Researcher: The target is a DUF982 domain-containing protein from Falsirhodobacter: MSAWIKPIVFDHGPAGTAVSYESTDDALAALNGDWPTRSGRDYLSAKSMCEAAVKGRECHSRARDAFLFAAEEVGLFPRF

The starting binder is a nanobody, numbered sequentially along its chain: EVQLVESGGGLVQAGGSLRLSCVASGITIGNSPMAWYRQPPGNERDWVATIGLLRTKYADSVKGRFTVSRDNAKNTLYLQMNSLEPEDTATYYCWDDETDIWGQGTLVTVSS

Co-folded model of the target and the binder:
């Protein structure tokens, strides 16, 4: 099951529009989409961890941790 | 109710040190990521450091000078700040991933 117990909610702009990620599948879709970098160390780690988690080879809480680092790498911070 | 309460801020001369504390209540810390952020006067909030499940990460601007740690017995997150510079002047906030709760902030002022 890829759903997280609690979503990660990021502050996405000055207007205060939040972006919510509720599962490892949501995180992986974001990483595979228009993510700001394709070469960041934390991006690559998060992509690997999320892929492993959706295949059952890693726990989803660790994938969530890796996704948080990838978000910090590109300046996405938790909603304030 | 879950609360995070920062303390330890104050006025310090450049080159000095401070240790910030973030005491959690209503939750037992240690099983989810926690982070420090800071907001310089008149500027947007900036990431400082995250202590995650597998590793700890620092912003380049503080690497080598700041250390984040947790004391589970005291349910407290710390930020040890050494070699402080005027550019470190900010309100420092702790954040907990599991609860998505922020502390009230503690002001650090570094004089030149």

How does it sit?

Modeller: All structures and outcomes here are computed, not measured. The binder's framework residues Tyr37, Arg45, Trp47 and Trp102 cover the target's loop from Phe77 to Phe80. CDR2 lies against a helical surface that includes Asp42, Phe69 and Glu72, while CDR3 reaches Lys6, Arg64, Leu68 and Pro78. Each trial is compared with the reference, the best design so far.

Researcher: What does Thr50→Phe do in CDR2?

Modeller: It ranks far lower. Threonine rests against the target's Phe69 and hydrogen-bonds to Glu72. Phenylalanine lacks the hydroxyl and probably crowds the site, though the variant has no reliable pose to show this.

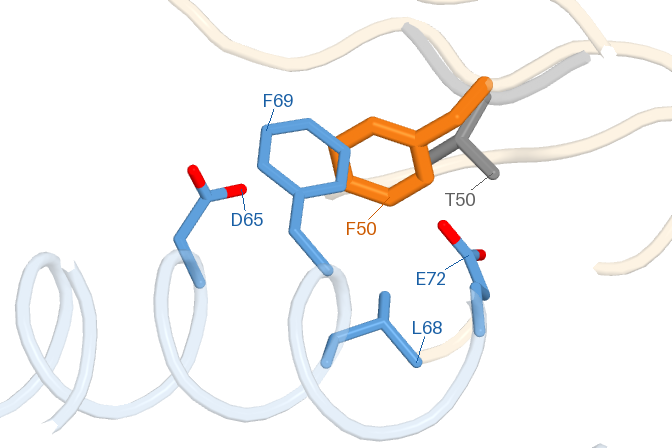
Thr50→Phe overlaid on the reference pose, with the old side chain gray, the new one orange, and target residues, including Phe69 and Glu72, blue. Dashes in these pictures mark polar contacts in a single prediction; the description keeps to bonds found in a majority of the models.

Researcher: And Trp95→Tyr with Thr99→Asp, in CDR3?

Modeller: The predicted effect is strongly negative. Trp95 spans the target's Leu68 and Pro78, and Thr99 makes a backbone hydrogen bond with Lys6. A smaller ring may cover less, but the pose is uncertain and either replacement could be responsible.

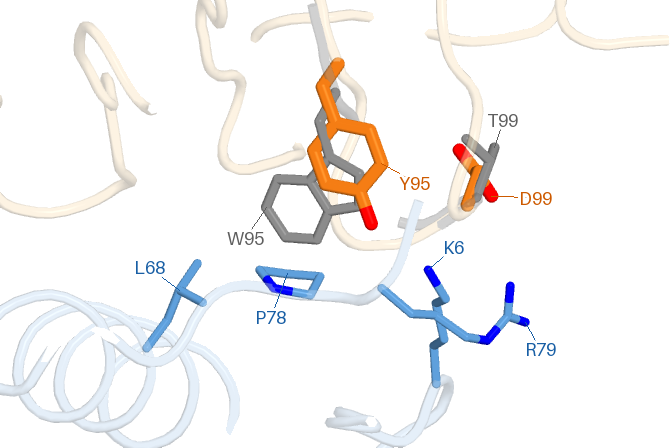
Trp95→Tyr and Thr99→Asp with target Lys6, Leu68 and Pro78.

Researcher: Pro33→Leu in CDR1 with Asp100→Arg in CDR3?

Modeller: That is predicted to bind much worse. Pro33 touches the target's Leu68, and Asp100 grazes Lys6 and Arg79. Those positive residues might repel arginine, but no dependable pose emerges.

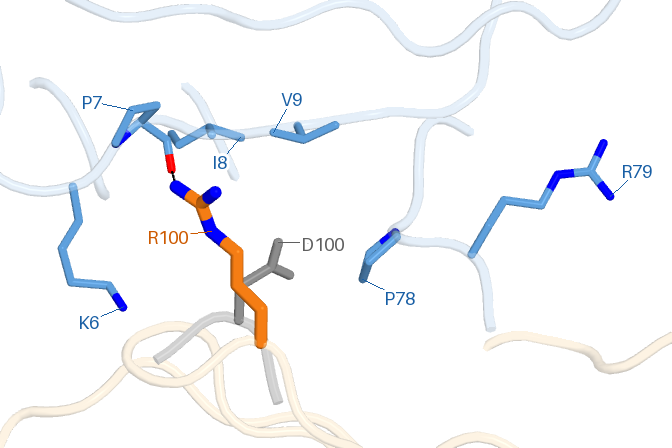
Asp100→Arg with target residues including Lys6 and Arg79.

Researcher: What about Pro33→Ile with Asp100→Glu?

Modeller: It also ranks far lower, with its placement unresolved. Glutamate keeps the charge, so I suspect the loss of proline's compact, rigid ring beside the target's Leu68, although that change is not isolated.

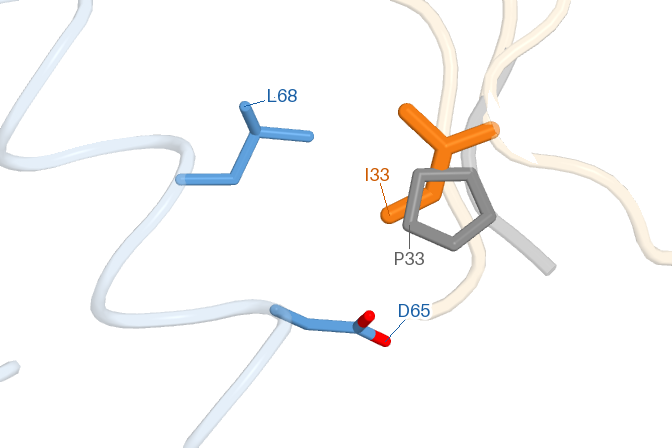
Pro33→Ile with target Asp65 and Leu68.

Researcher: Asp97→Leu, in CDR3?

Modeller: It ranks higher and becomes the reference. Aspartate's salt bridge to the target's Arg64 gives way to leucine packing against Ile8 and Arg64. The binder's Glu98 takes over the bridge, so the loop seems to gain nonpolar contact while keeping a charge pair, even as Pro33 leaves target Leu68.

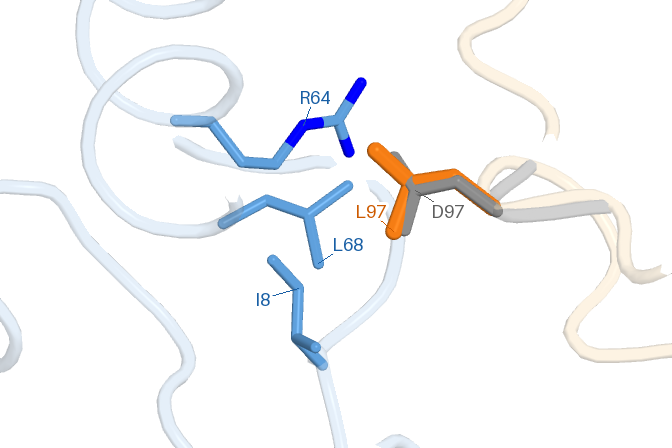
Asp97→Leu with target Ile8, Arg64 and Leu68.

Researcher: Asn31→Arg in CDR1 with Leu53→Glu in CDR2?

Modeller: The predicted effect is strongly positive, and both carry forward. Leu53 lies against the target's polar Ser61, Arg62 and Asp65, whereas glutamate forms a salt bridge with Arg62. The binder's Pro33 also settles onto Asp65 and Leu68. Position 31 has no lasting contact either way, so the bridge is a plausible but unproven cause.

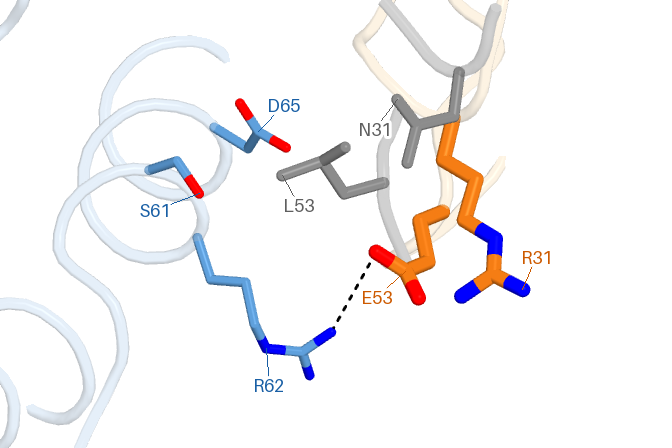
Leu53→Glu and Asn31→Arg with target Ser61, Arg62 and Asp65.

Researcher: How does Trp95→Ile fare?

Modeller: It is far inferior by the score and cannot be placed reliably. This replacement stands alone, so the tryptophan matters, presumably because its broad ring spans the target's Leu68 and Pro78 as isoleucine cannot.

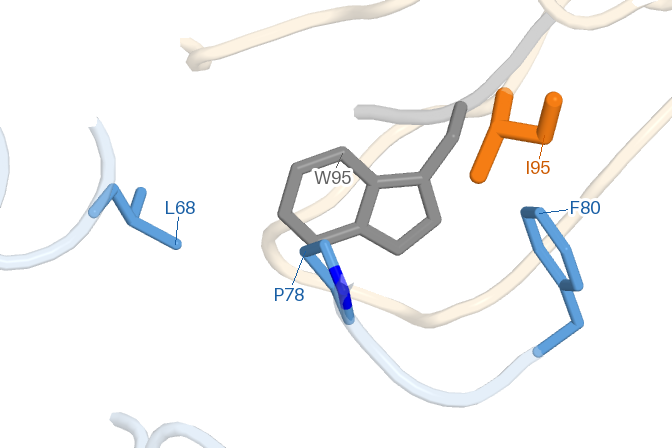
Trp95→Ile with target Leu68, Pro78 and Phe80.

Researcher: Gly52→Tyr in CDR2 with Asp100→Asn?

Modeller: The pair ranks far lower. Tyrosine presses on the target's Phe69, which glycine only brushes, but asparagine loosens the contact with Lys6. The binder's Leu54 leaves Met49 and Asp65, and its Arg45 loses a hydrogen bond to Pro78's backbone. The added bulk may displace the binder.

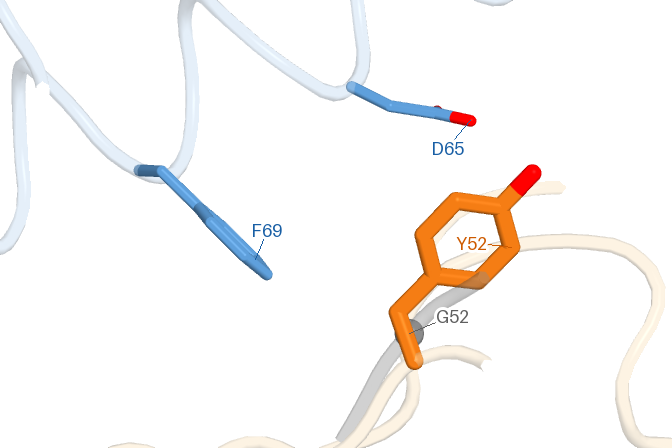
Gly52→Tyr with target Asp65 and Phe69.

Researcher: Ile29→Leu, in CDR1?

Modeller: The predicted effect is about neutral, and the reference stays. Neither side chain steadily touches the target.

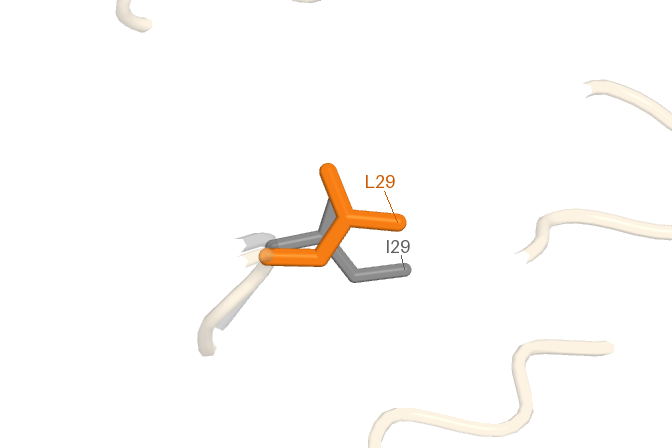
Ile29→Leu, with no target residue close enough to draw.

Researcher: Pro33→Val with Gly52→Ile?

Modeller: That is predicted to bind far worse. Pro33 sits on the target's Asp65 and Leu68, with Gly52 skimming Phe69. Branched side chains may fit poorly so near the helix, but there is no trustworthy pose to check.

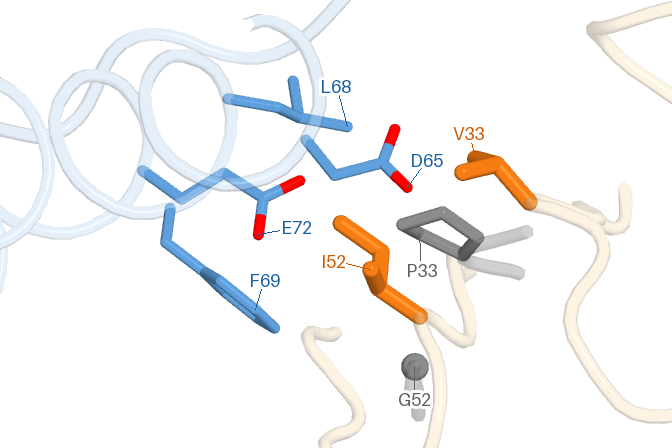
Pro33→Val and Gly52→Ile with target Asp65, Leu68 and Phe69.

Researcher: What does Lys57→Glu do in CDR2?

Modeller: It ranks lower. Lysine forms salt bridges with the target's Asp42 and Glu72. Glutamate pairs with Arg41 instead but sits close to Asp42, and that repulsion probably counts against it. The binder's Leu54 also loses packing.

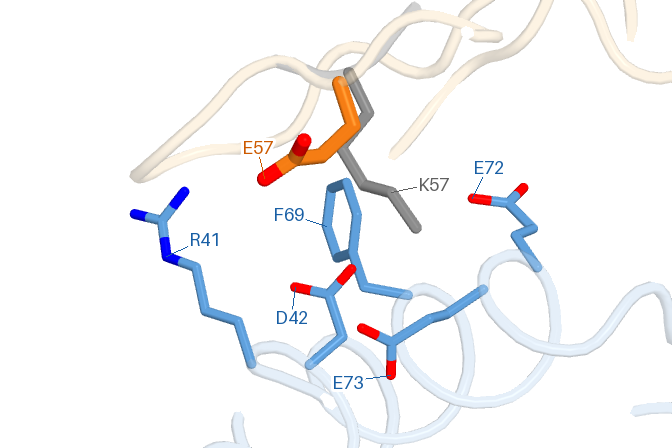
Lys57→Glu with target Arg41, Asp42, Phe69 and Glu72.

Researcher: Arg55→Trp in CDR2 with Trp95→Tyr?

Modeller: By the score it is far inferior, and its pose is unsettled. It gives up Arg55's salt bridge to the target's Asp42 and shrinks the ring over Leu68 and Pro78. Either loss could matter.

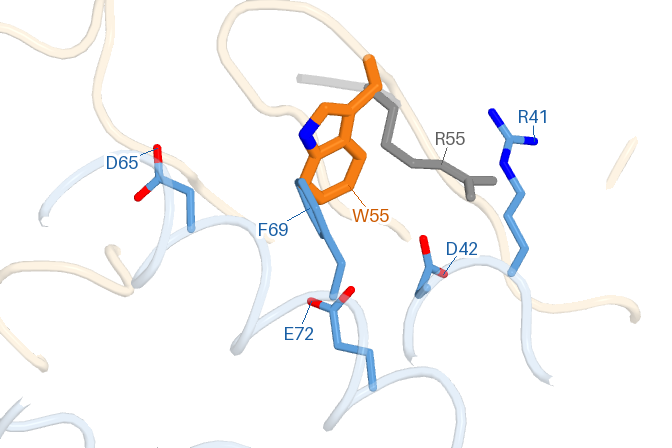
Arg55→Trp overlaid on the reference pose, with target Arg41, Asp42 and Phe69.

Researcher: Leu54→Gly in CDR2 with Asp100→Leu?

Modeller: The predicted effect is strongly negative. Leu54 contacts the target's Met49, Asp65, Ala66 and Phe69, while Asp100 meets Lys6. Lost packing, a looser loop or the missing charge could each contribute; the binder's position is too uncertain to say.

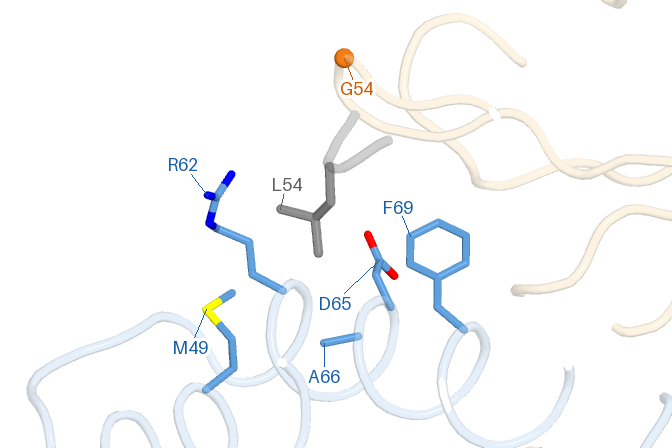
Leu54→Gly overlaid on the reference pose, with target Met49, Asp65, Ala66 and Phe69.

Researcher: Arg55→Asp with Asp100→Gly?

Modeller: That is predicted to bind worse. Asp55 still touches the target's Phe69 but cannot bridge to Asp42, and Gly100 lets go of Lys6. A new hydrogen bond from the binder's Ser32 to Arg64 apparently does not compensate.

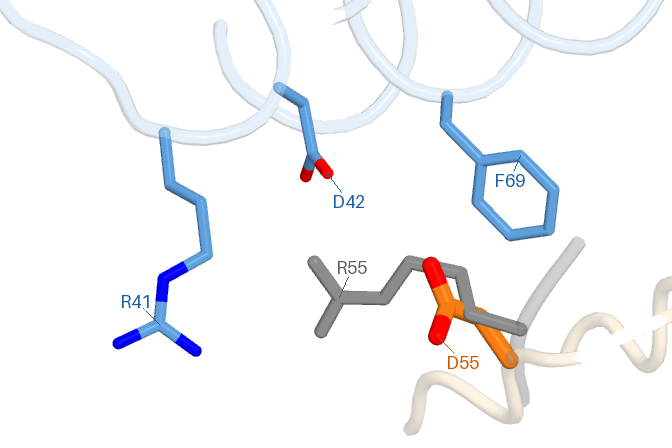
Arg55→Asp with target Arg41, Asp42 and Phe69.

Researcher: Thr50→Ser with Leu97→Tyr?

Modeller: It ranks far lower, without a credible pose. Serine keeps a hydroxyl but offers less surface to the target's Phe69 and Glu72, and tyrosine may be too large for leucine's place by Ile8 and Arg64. The effects cannot be separated.

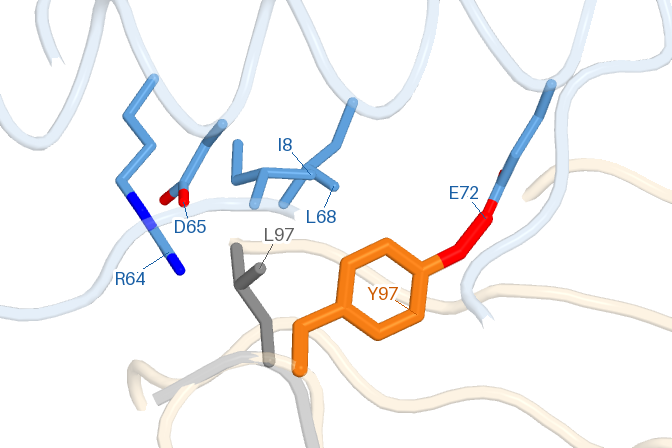
Leu97→Tyr with target Ile8, Arg64 and Leu68.

Researcher: Lys57→Thr with Leu97→Ser?

Modeller: This is superior by the score and becomes the reference. Thr57 gives up lysine's salt bridges but stays on the target's Phe69 and hydrogen-bonds to Glu72, as the binder's Trp47 now does again. Ser97 sheds leucine's packing while keeping the backbone hydrogen bond with Arg64. A better fit around Glu72 may outweigh the losses, though neither replacement can take sole credit.

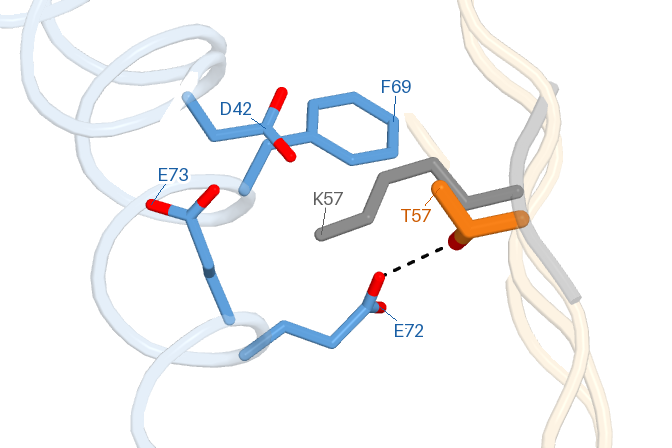
Lys57→Thr with target Asp42, Phe69 and Glu72.

Researcher: Ser97→Trp with Thr99→Gln?

Modeller: The predicted effect is strongly negative. Ser97 holds the target's Arg64 through a backbone hydrogen bond, and Thr99 hardly reaches Lys6. Tryptophan may crowd this region, a guess given the unreliable pose.

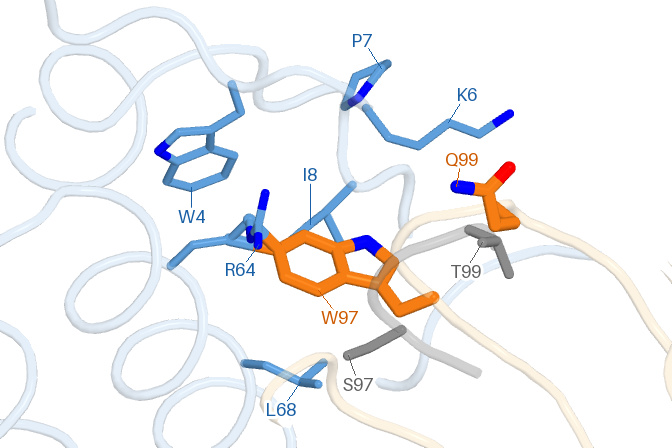
Ser97→Trp and Thr99→Gln with target Lys6, Ile8 and Arg64.

Researcher: Which design ranks highest overall?

Modeller: The one carrying Asn31→Arg, Leu53→Glu, Lys57→Thr and Asp97→Ser, the last by way of leucine. It ranks far higher than the start and has a confidently predicted interface: EVQLVESGGGLVQAGGSLRLSCVASGITIGRSPMAWYRQPPGNERDWVATIGELRTTYADSVKGRFTVSRDNAKNTLYLQMNSLEPEDTATYYCWDSETDIWGQGTLVTVSS

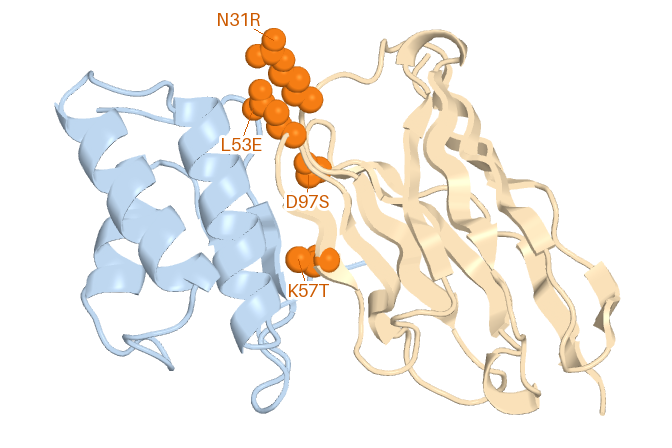
The whole final complex, with the target pale blue, the binder pale orange and the changed side chains as orange spheres.

Researcher: What does this target want from a binder?

Modeller: The predictions favor aromatic cover for the target's Leu68 and its Phe77 to Phe80 loop, supplied by the binder's Trp95 and the unvaried Tyr37, Trp47 and Trp102. Around the target's Phe69 and Glu72, they favor compact hydrogen-bonding side chains, Thr50 and Thr57. They also favor matched charges, with binder Glu53 facing Arg62 and binder Arg55 facing Asp42, and a neutral, nonaromatic residue at binder position 97.

In the binder, they disfavor phenylalanine at 50, glutamate at 57 and isoleucine at 95. On the weaker evidence of paired replacements, they also favor keeping Pro33, Gly52, Leu54 and Asp100, and avoiding large rings at 52, 55 and 97.